The target is a helix-turn-helix transcriptional regulator from Staphylococcus, or possibly one domain of it.

Target sequence: MNNSTIIAFIRNLSLEIRGERKRKNISTNDAAHAINLHSSTYSKLENDPLVTTSLLKFSHMIEALDVSVSNVLKRVYFIQQNSEQEIDIDHKFVHNFKPESLIKEIFLVIREERKSKGASQRVIADKIKMHKRYYSDIENGKANLLSLYRFIEISEALEVPLYVLVERAEQSLVEKGEYTKE

The starting design is a 72-residue minibinder: MSLTKKEQEALEKQQKLNPIIMDFYDVLDIVDSKEFQIKVGGSANSPKSKKKRKAIEKEIYKKIKEVEKMMQ

This is the structural model for those sequences.
């Protein structure tokens, strides 16, 4: 995936978050307040996110709208593919997750997927032009502010869509009883 | 798909900050090298060398975290 395609994904994610907020009749002010952001900062994230914006920050926005992070990422993934195949995401979202816990669990899922393919950390780091020690720190949960851009690069190097990795992380948290409602 | 001007500027900023993080990781590798360990502790893997390296590494990780926050 080239830089242009990843940036398009980030933009489409912001648009999907804004769409979901509007569908639930939640004002920008209320959404911003729910995640302790100034309204202008929140509005910028929905309309013009930085390329370096963390998945953690997007996860806070999505969880505050009471929707699954994996489902929102899945919708954007198929929009990006120009697919007319409608992914049924109208069944109820059952659980919410603390975004910090979700990010840590995604790192564990990433490690599991890499190991299952017999790939070393060096192989993945080389594919995304990252220092191997930095990649090791990421898998060990030492980079909670890792950008969505880098998560997409890792998912591409693993040949697994990001939404699948996030869905597995959510399922793992449910099995551990680590969720905030229902 | 072509990039807008704002998207191109944001990518250029990431391209400047990402190499800084990589440079810090290169320094971490130098700090952990056998040559550096001998220079600061007299021998590889000495307790004195380990203590000095840990202190230096702590400061480097602090700078990495500062750069990561700037990327937000």
């Amino acid at each position: 995936m080239n830089n242009s395609t990843i940036i398009a994904f980030i933009r489409n994610l912001s648009l999907e978050i804004r769409g979901e907020r509007k569908r639930k009749n939640i004002s920008t002010n209320d959404a911003a307040h729910a995640i302790n952001l100034h309204s202008s900062t929140y509005s910028k994230l929905e309309n013009d996110p930085l390329v370096t914006t963390s998945l953690l920050k997007f996860s806070h926005m999505i969880e505050a709208l009471d929707v699954s992070v994996s489902n929102v990422l899945k919708r954007v993934y198929f929009i990006q593919q120009n697919s007319e195949q409608e992914i049924d995401i109208d069944h109820k979202f059952v659980h919410n997750f603390k975004p910090e816990s979700l990010i840590k669990e995604i790192f564990l899922v990433i490690r599991e997927e890499r190991k299952s393919k017999g790939a070393s950390q060096r192989v993945i780091a080389d594919k995304i032009k990252m220092h191997k020690r930095y990649y090791s720190d990421i898998e060990n949960g030492k980079a909670n502010l890792l950008s969505l851009y880098r998560f997409i690069e890792i998912s591409e190097a693993l040949e697994v869509p990001l939404y699948v990795l996030v869905e597995r992380a959510e399922q793992s948290l449910v099995e551990k009883g680590e969720y905030t409602k229902e | 798909m072509s990039l807008t001007k704002k998207e191109q500027e944001a990518l250029e900023k990431q391209q400047k900050l990402n190499p800084i993080i990589m440079d810090f990781y290169d320094v971490l590798d130098i700090v952990d090298s056998k040559e550096f360990q001998i220079k600061v502790g007299g021998s590889a893997n000495s307790p004195k060398s380990k203590k000095k390296r840990k202190a230096i590494e702590k400061e480097i990780y602090k700078k990495i975290k500062e750069v990561e926050k700037m990327m937000q």

The site includes the target's loop around Val51 and Thr52, a loop and helix running from Met130 to Asp137, and the stretch from Leu145 to Arg150. The binder meets it mainly with helices 1 and 3. All structures and shifts in binding described here come from computation, and none has been checked by experiment. Each mutant changes the binder and is compared with the reference, the best design up to that point.

## Mutant 1

Changing Ile21 to Ala is predicted to weaken binding greatly. From helix 1, isoleucine packs against target Tyr134, whereas the mutant has no reliable placement on the target. A lone methyl group probably leaves too much of that ring uncovered.

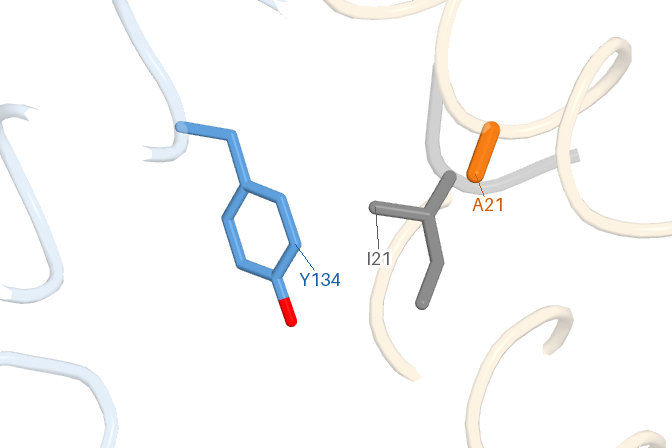
Ile21 to Ala beside Tyr134, with the old side chain gray, the new one orange and the target blue. Dashes in these pictures mark polar contacts in a single prediction; the text counts only contacts that most of the models share.

## Mutant 2

With Asp26 to Glu and Leu28 to Gln, both in helix 1, predicted affinity is far lower. Asp26 hydrogen-bonds to target His131, while Leu28 rests against target Arg133 and makes a backbone hydrogen bond to it. The mutant cannot be docked with confidence, and either the longer acid or the lost hydrophobic surface could be responsible.

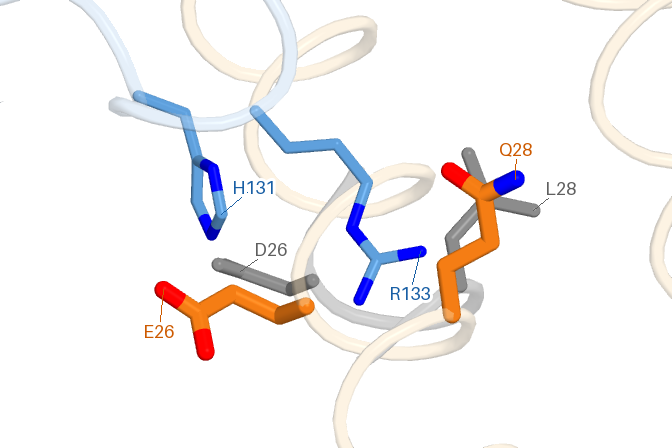
Leu28 to Gln and Asp26 to Glu, with target His131 and Arg133.

## Mutant 3

Lys6 to Arg with Gln72 to Glu ranks about level with the reference. In helix 1, arginine keeps the salt bridge to target Asp48 and adds a backbone hydrogen bond and packing nearby. At the C-terminus, glutamate gives up glutamine's hydrogen bonds to target Thr52, Ser54 and Leu145. Gains and losses may cancel, and neither change is kept.

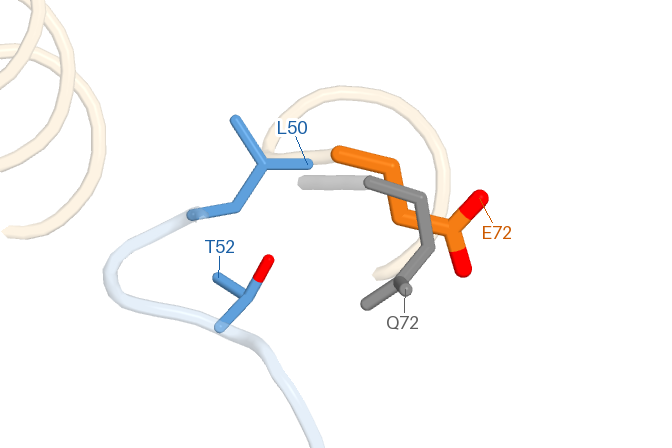
Gln72 to Glu near target Leu50 and Thr52, with the old binder laid onto the new pose.

## Mutant 4

Ile21 to Met together with Tyr25 to Asp is predicted to be very harmful. No dependable pose remains. Tyr25, in helix 1, lies against target His131, Arg133 and Tyr134 and hydrogen-bonds to Asp137. Aspartate would remove that ring and bring negative charge toward Asp137, though the more flexible methionine facing Tyr134 may share the blame.

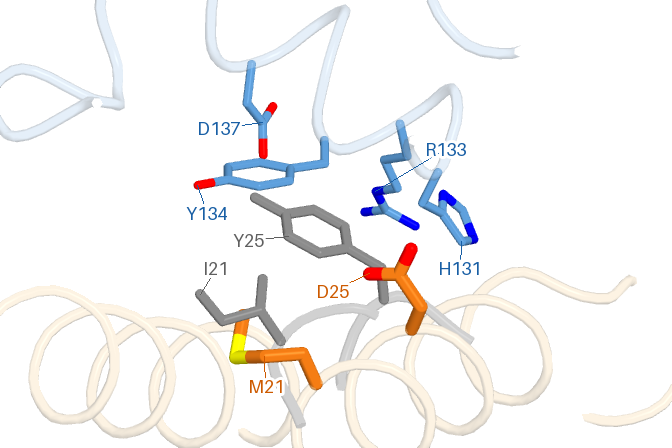
Tyr25 to Asp and Ile21 to Met, overlaid on the earlier pose with target His131, Arg133, Tyr134 and Asp137.

## Mutant 5

The mutant combining Thr4 to Tyr and Glu57 to Trp ranks lower. Thr4, in the N-terminal loop, only grazes target Arg11, while Glu57 in helix 3 forms a salt bridge with target Arg133. Either bulky ring may fit poorly, but the mutant's pose is too uncertain to tell.

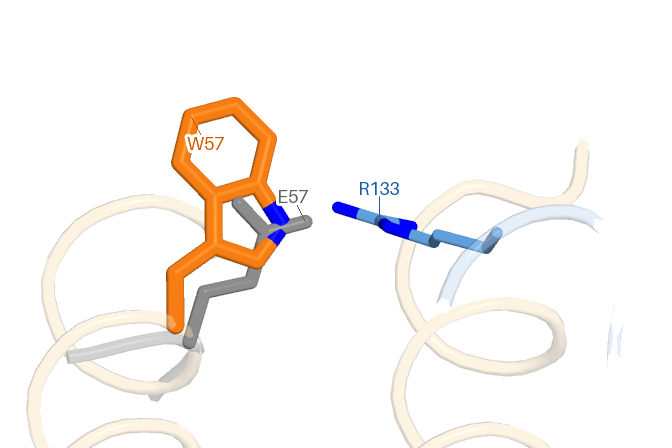
Glu57 to Trp beside target Arg133.

## Mutant 6

Glu68 to Pro is predicted to weaken binding severely. Glutamate hydrogen-bonds to target Tyr134, and the mutant finds no convincing pose. Proline lacks the amide hydrogen that a helix needs, so distortion of helix 3 is a likely cause.

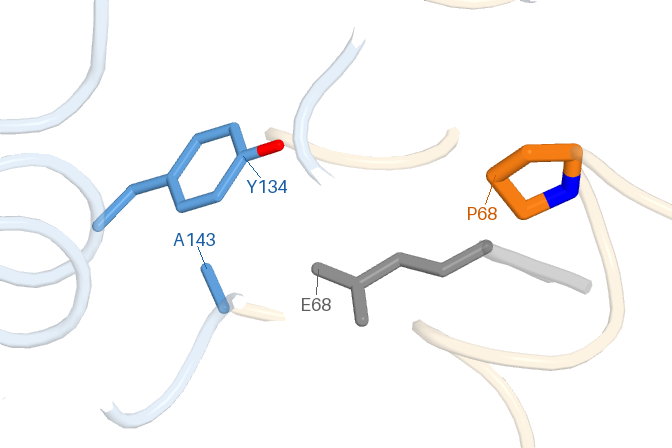
Glu68 to Pro, with target Tyr134 and Ala143.

## Mutant 7

Met22 to Glu with Met71 to Tyr is predicted to strengthen binding. In helix 1, glutamate still packs on target Met130 and His131, and trades contact with Tyr134 for a hydrogen bond to the His131 backbone. In helix 3, tyrosine keeps methionine's packing and backbone hydrogen bond with target Thr52. The new bond at position 22 may help, although neither change is tested alone. Both enter the reference.

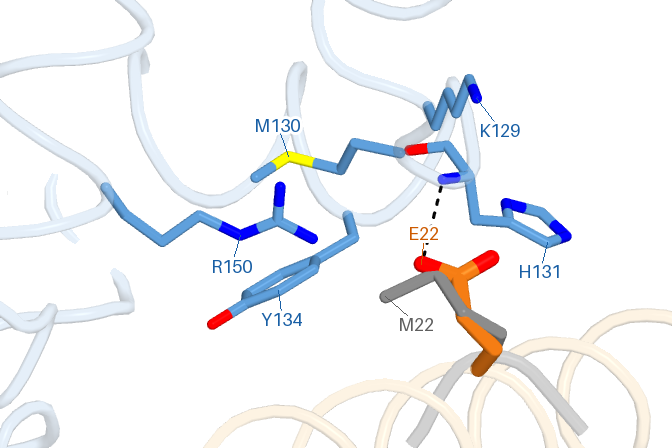
Met22 to Glu among target Lys129, Met130, His131, Tyr134 and Arg150.

## Mutant 8

For Asp29 to Ser, predicted affinity is much lower. Serine preserves this helix 1 position's hydrogen bond to target His131 but loses the salt bridge to Arg133, and the binder's Glu68 also lets go of target Tyr134. This suggests that polarity alone is insufficient and the negative charge matters.

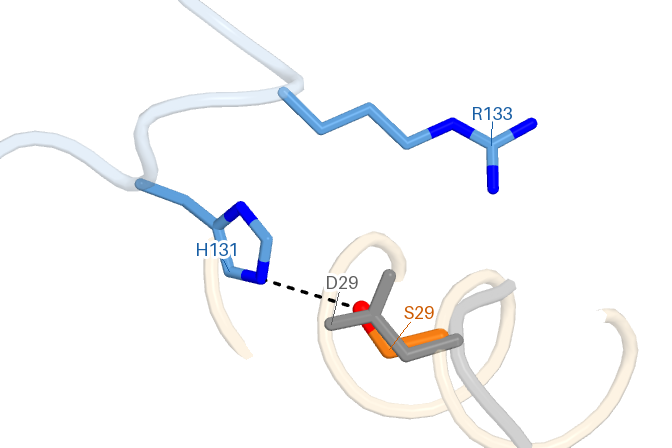
Asp29 to Ser, with target His131 and Arg133.

## Mutant 9

Glu57 to Lys ranks higher and is carried forward. A salt bridge with target Arg133 gives way to two positive charges close together, which would normally be unfavorable. The contacts do not explain the gain, but that particular bridge appears dispensable.

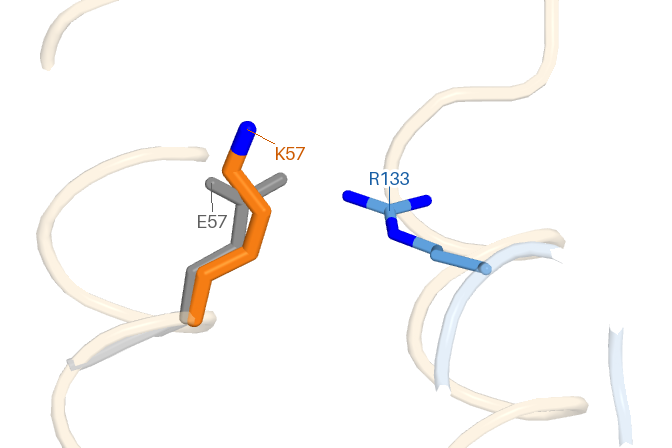
Glu57 to Lys next to target Arg133.

## Mutant 10

Pairing Tyr25 to Trp with Lys69 to Ile gives far lower predicted affinity. The model no longer settles on a pose. Tryptophan is larger than tyrosine and lacks a hydroxyl for target Asp137. Isoleucine shortens and branches a helix 3 side chain that packs on target Leu145. Either could contribute, although both replacements of Tyr25 so far accompany large losses.

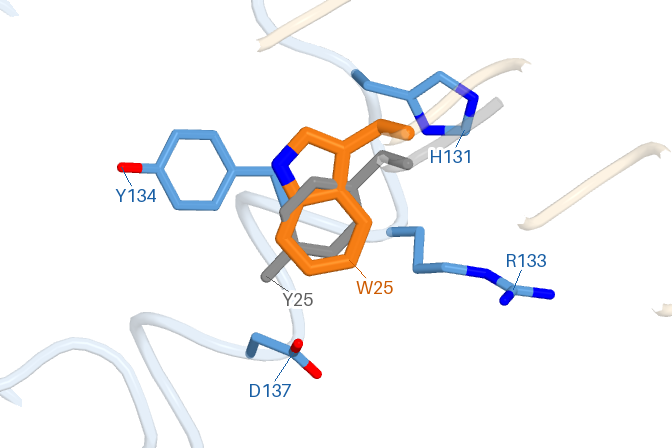
Tyr25 to Trp among target His131, Arg133, Tyr134 and Asp137.

## Mutant 11

Gln14 to Leu plus Glu22 to Met is predicted to be harmful. In helix 1, leucine retains glutamine's packing on target Thr52 and Tyr149 but loses Val51. The restored methionine touches target Met130 and His131 without the hydrogen bond to the His131 backbone. That fits a useful role for Glu22, without isolating it.

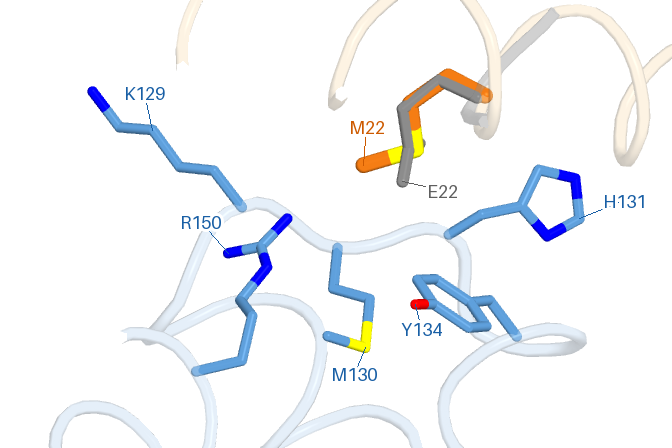
Glu22 to Met, with target Lys129, Met130, His131, Tyr134 and Arg150.

## Mutant 12

Glu7 to Ile with Asp29 to Lys ranks far lower. Early in helix 1, glutamate packs on target Ile7, which the new isoleucine hardly reaches. Lys29 loses both the hydrogen bond to target His131 and the salt bridge to Arg133. Since serine alone at position 29 also fares badly, removing the acid is the likelier cause.

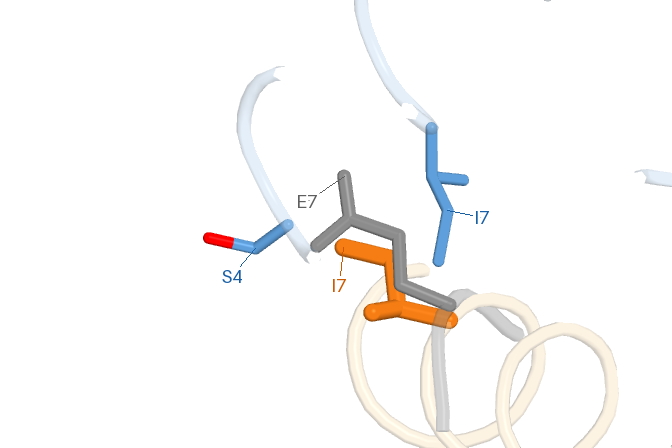
Binder Glu7 to Ile near target Ser4 and Ile7.

## Mutant 13

Asn18 to Phe with Glu68 to Gln is predicted to strengthen binding greatly. Asparagine in helix 1 only brushes target Arg150, whereas phenylalanine packs against Thr52, Tyr149 and Arg150. Gln68 stays on target Leu145 but drops the hydrogen bond to Tyr134, and the binder's Gln14 gains one to the backbone of target Val51. A ring filling this space is a plausible explanation, though the changes are not separated. Both join the reference.

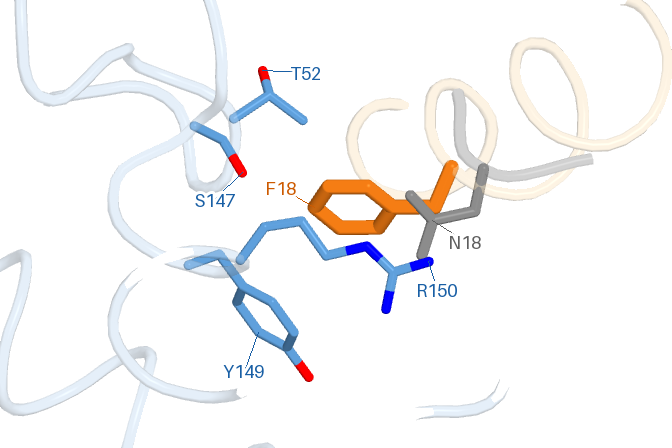
Asn18 to Phe among target Thr52, Ser147, Tyr149 and Arg150.

## Mutant 14

Lys65 to Glu is predicted to be harmless but no help, and is not kept. Lysine in helix 3 packs on target Leu145, and glutamate makes only glancing contact. Neither this packing nor the positive charge seems to matter much.

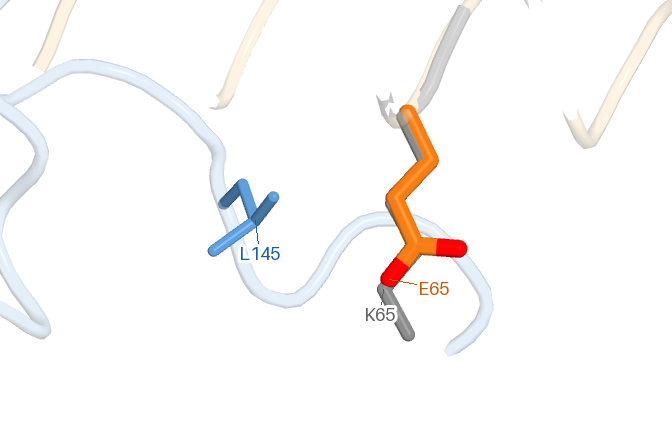
Lys65 to Glu beside target Leu145.

## Mutant 15

After Lys69 to His, predicted affinity is essentially unchanged, so the reference stands. Both side chains rest on target Leu145. This tolerance points suspicion in mutant 10 toward Trp25, although isoleucine need not behave like histidine.

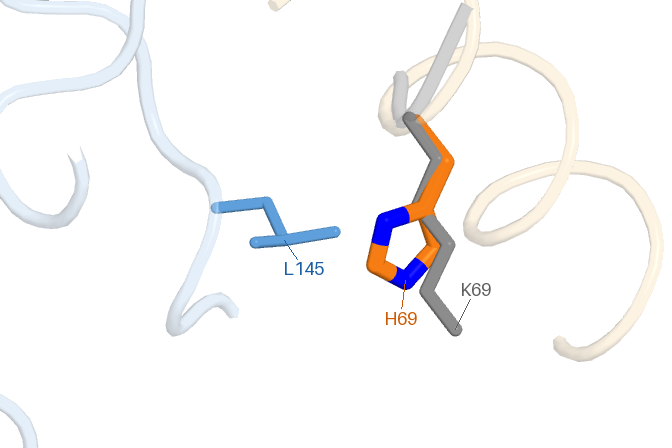
Lys69 to His beside target Leu145.

## Mutant 16

Gln14 to Ile with Phe18 to Ile ranks much lower. Ile14 packs on target Val51, Thr52 and Tyr149 but loses glutamine's hydrogen bond to the Val51 backbone. Ile18 keeps only target Arg150, leaving Thr52 and Tyr149. Hydrophobicity alone seems a poor substitute for the amide, the broad ring, or both.

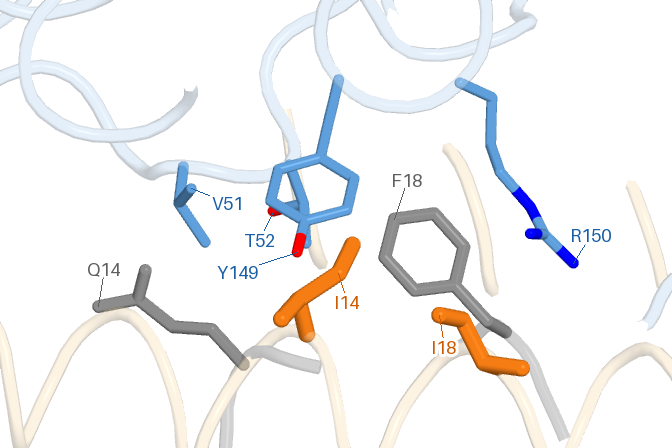
Gln14 to Ile and Phe18 to Ile with target Val51, Thr52, Tyr149 and Arg150, the old binder laid onto the new pose.

## What the predictions favor

The best design is mutant 13, which carries Phe18, Glu22, Lys57, Gln68 and Tyr71. It ranks far higher than the start, and its interface is modelled with confidence.

Final sequence: MSLTKKEQEALEKQQKLFPIIEDFYDVLDIVDSKEFQIKVGGSANSPKSKKKRKAIKKEIYKKIKEVQKMYQ

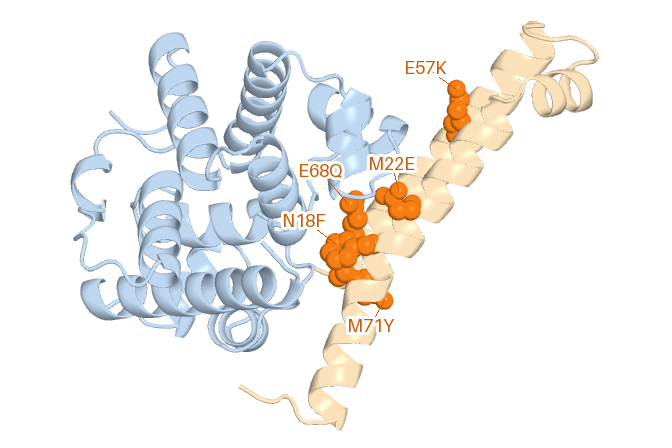
The final complex, with the target pale blue, the binder pale orange and side chains that differ from the start as orange spheres.

The predictions favor a binder whose helix 1 carries the interface. The clearest evidence, from single changes, supports a substantial hydrophobic side chain at position 21 against target Tyr134 and an acid at 29 beside target His131 and Arg133. Paired changes support an aromatic ring at 18 against target Thr52, Tyr149 and Arg150, and tyrosine at 25 reaching target Asp137. They also favor polar groups that can bond to the target's backbone: Gln14 to Val51, and Glu22 to His131. In the final model, Glu22 forms a salt bridge with target Arg150 as well.

Helix 3 appears more tolerant, accepting Glu65 or His69 near target Leu145 and preferring lysine to glutamate at 57 for unexplained reasons. The predictions argue against shrinking Ile21, removing the charge at 29 or placing proline at 68, and more tentatively against replacing Tyr25 or putting aliphatic side chains at 14 and 18.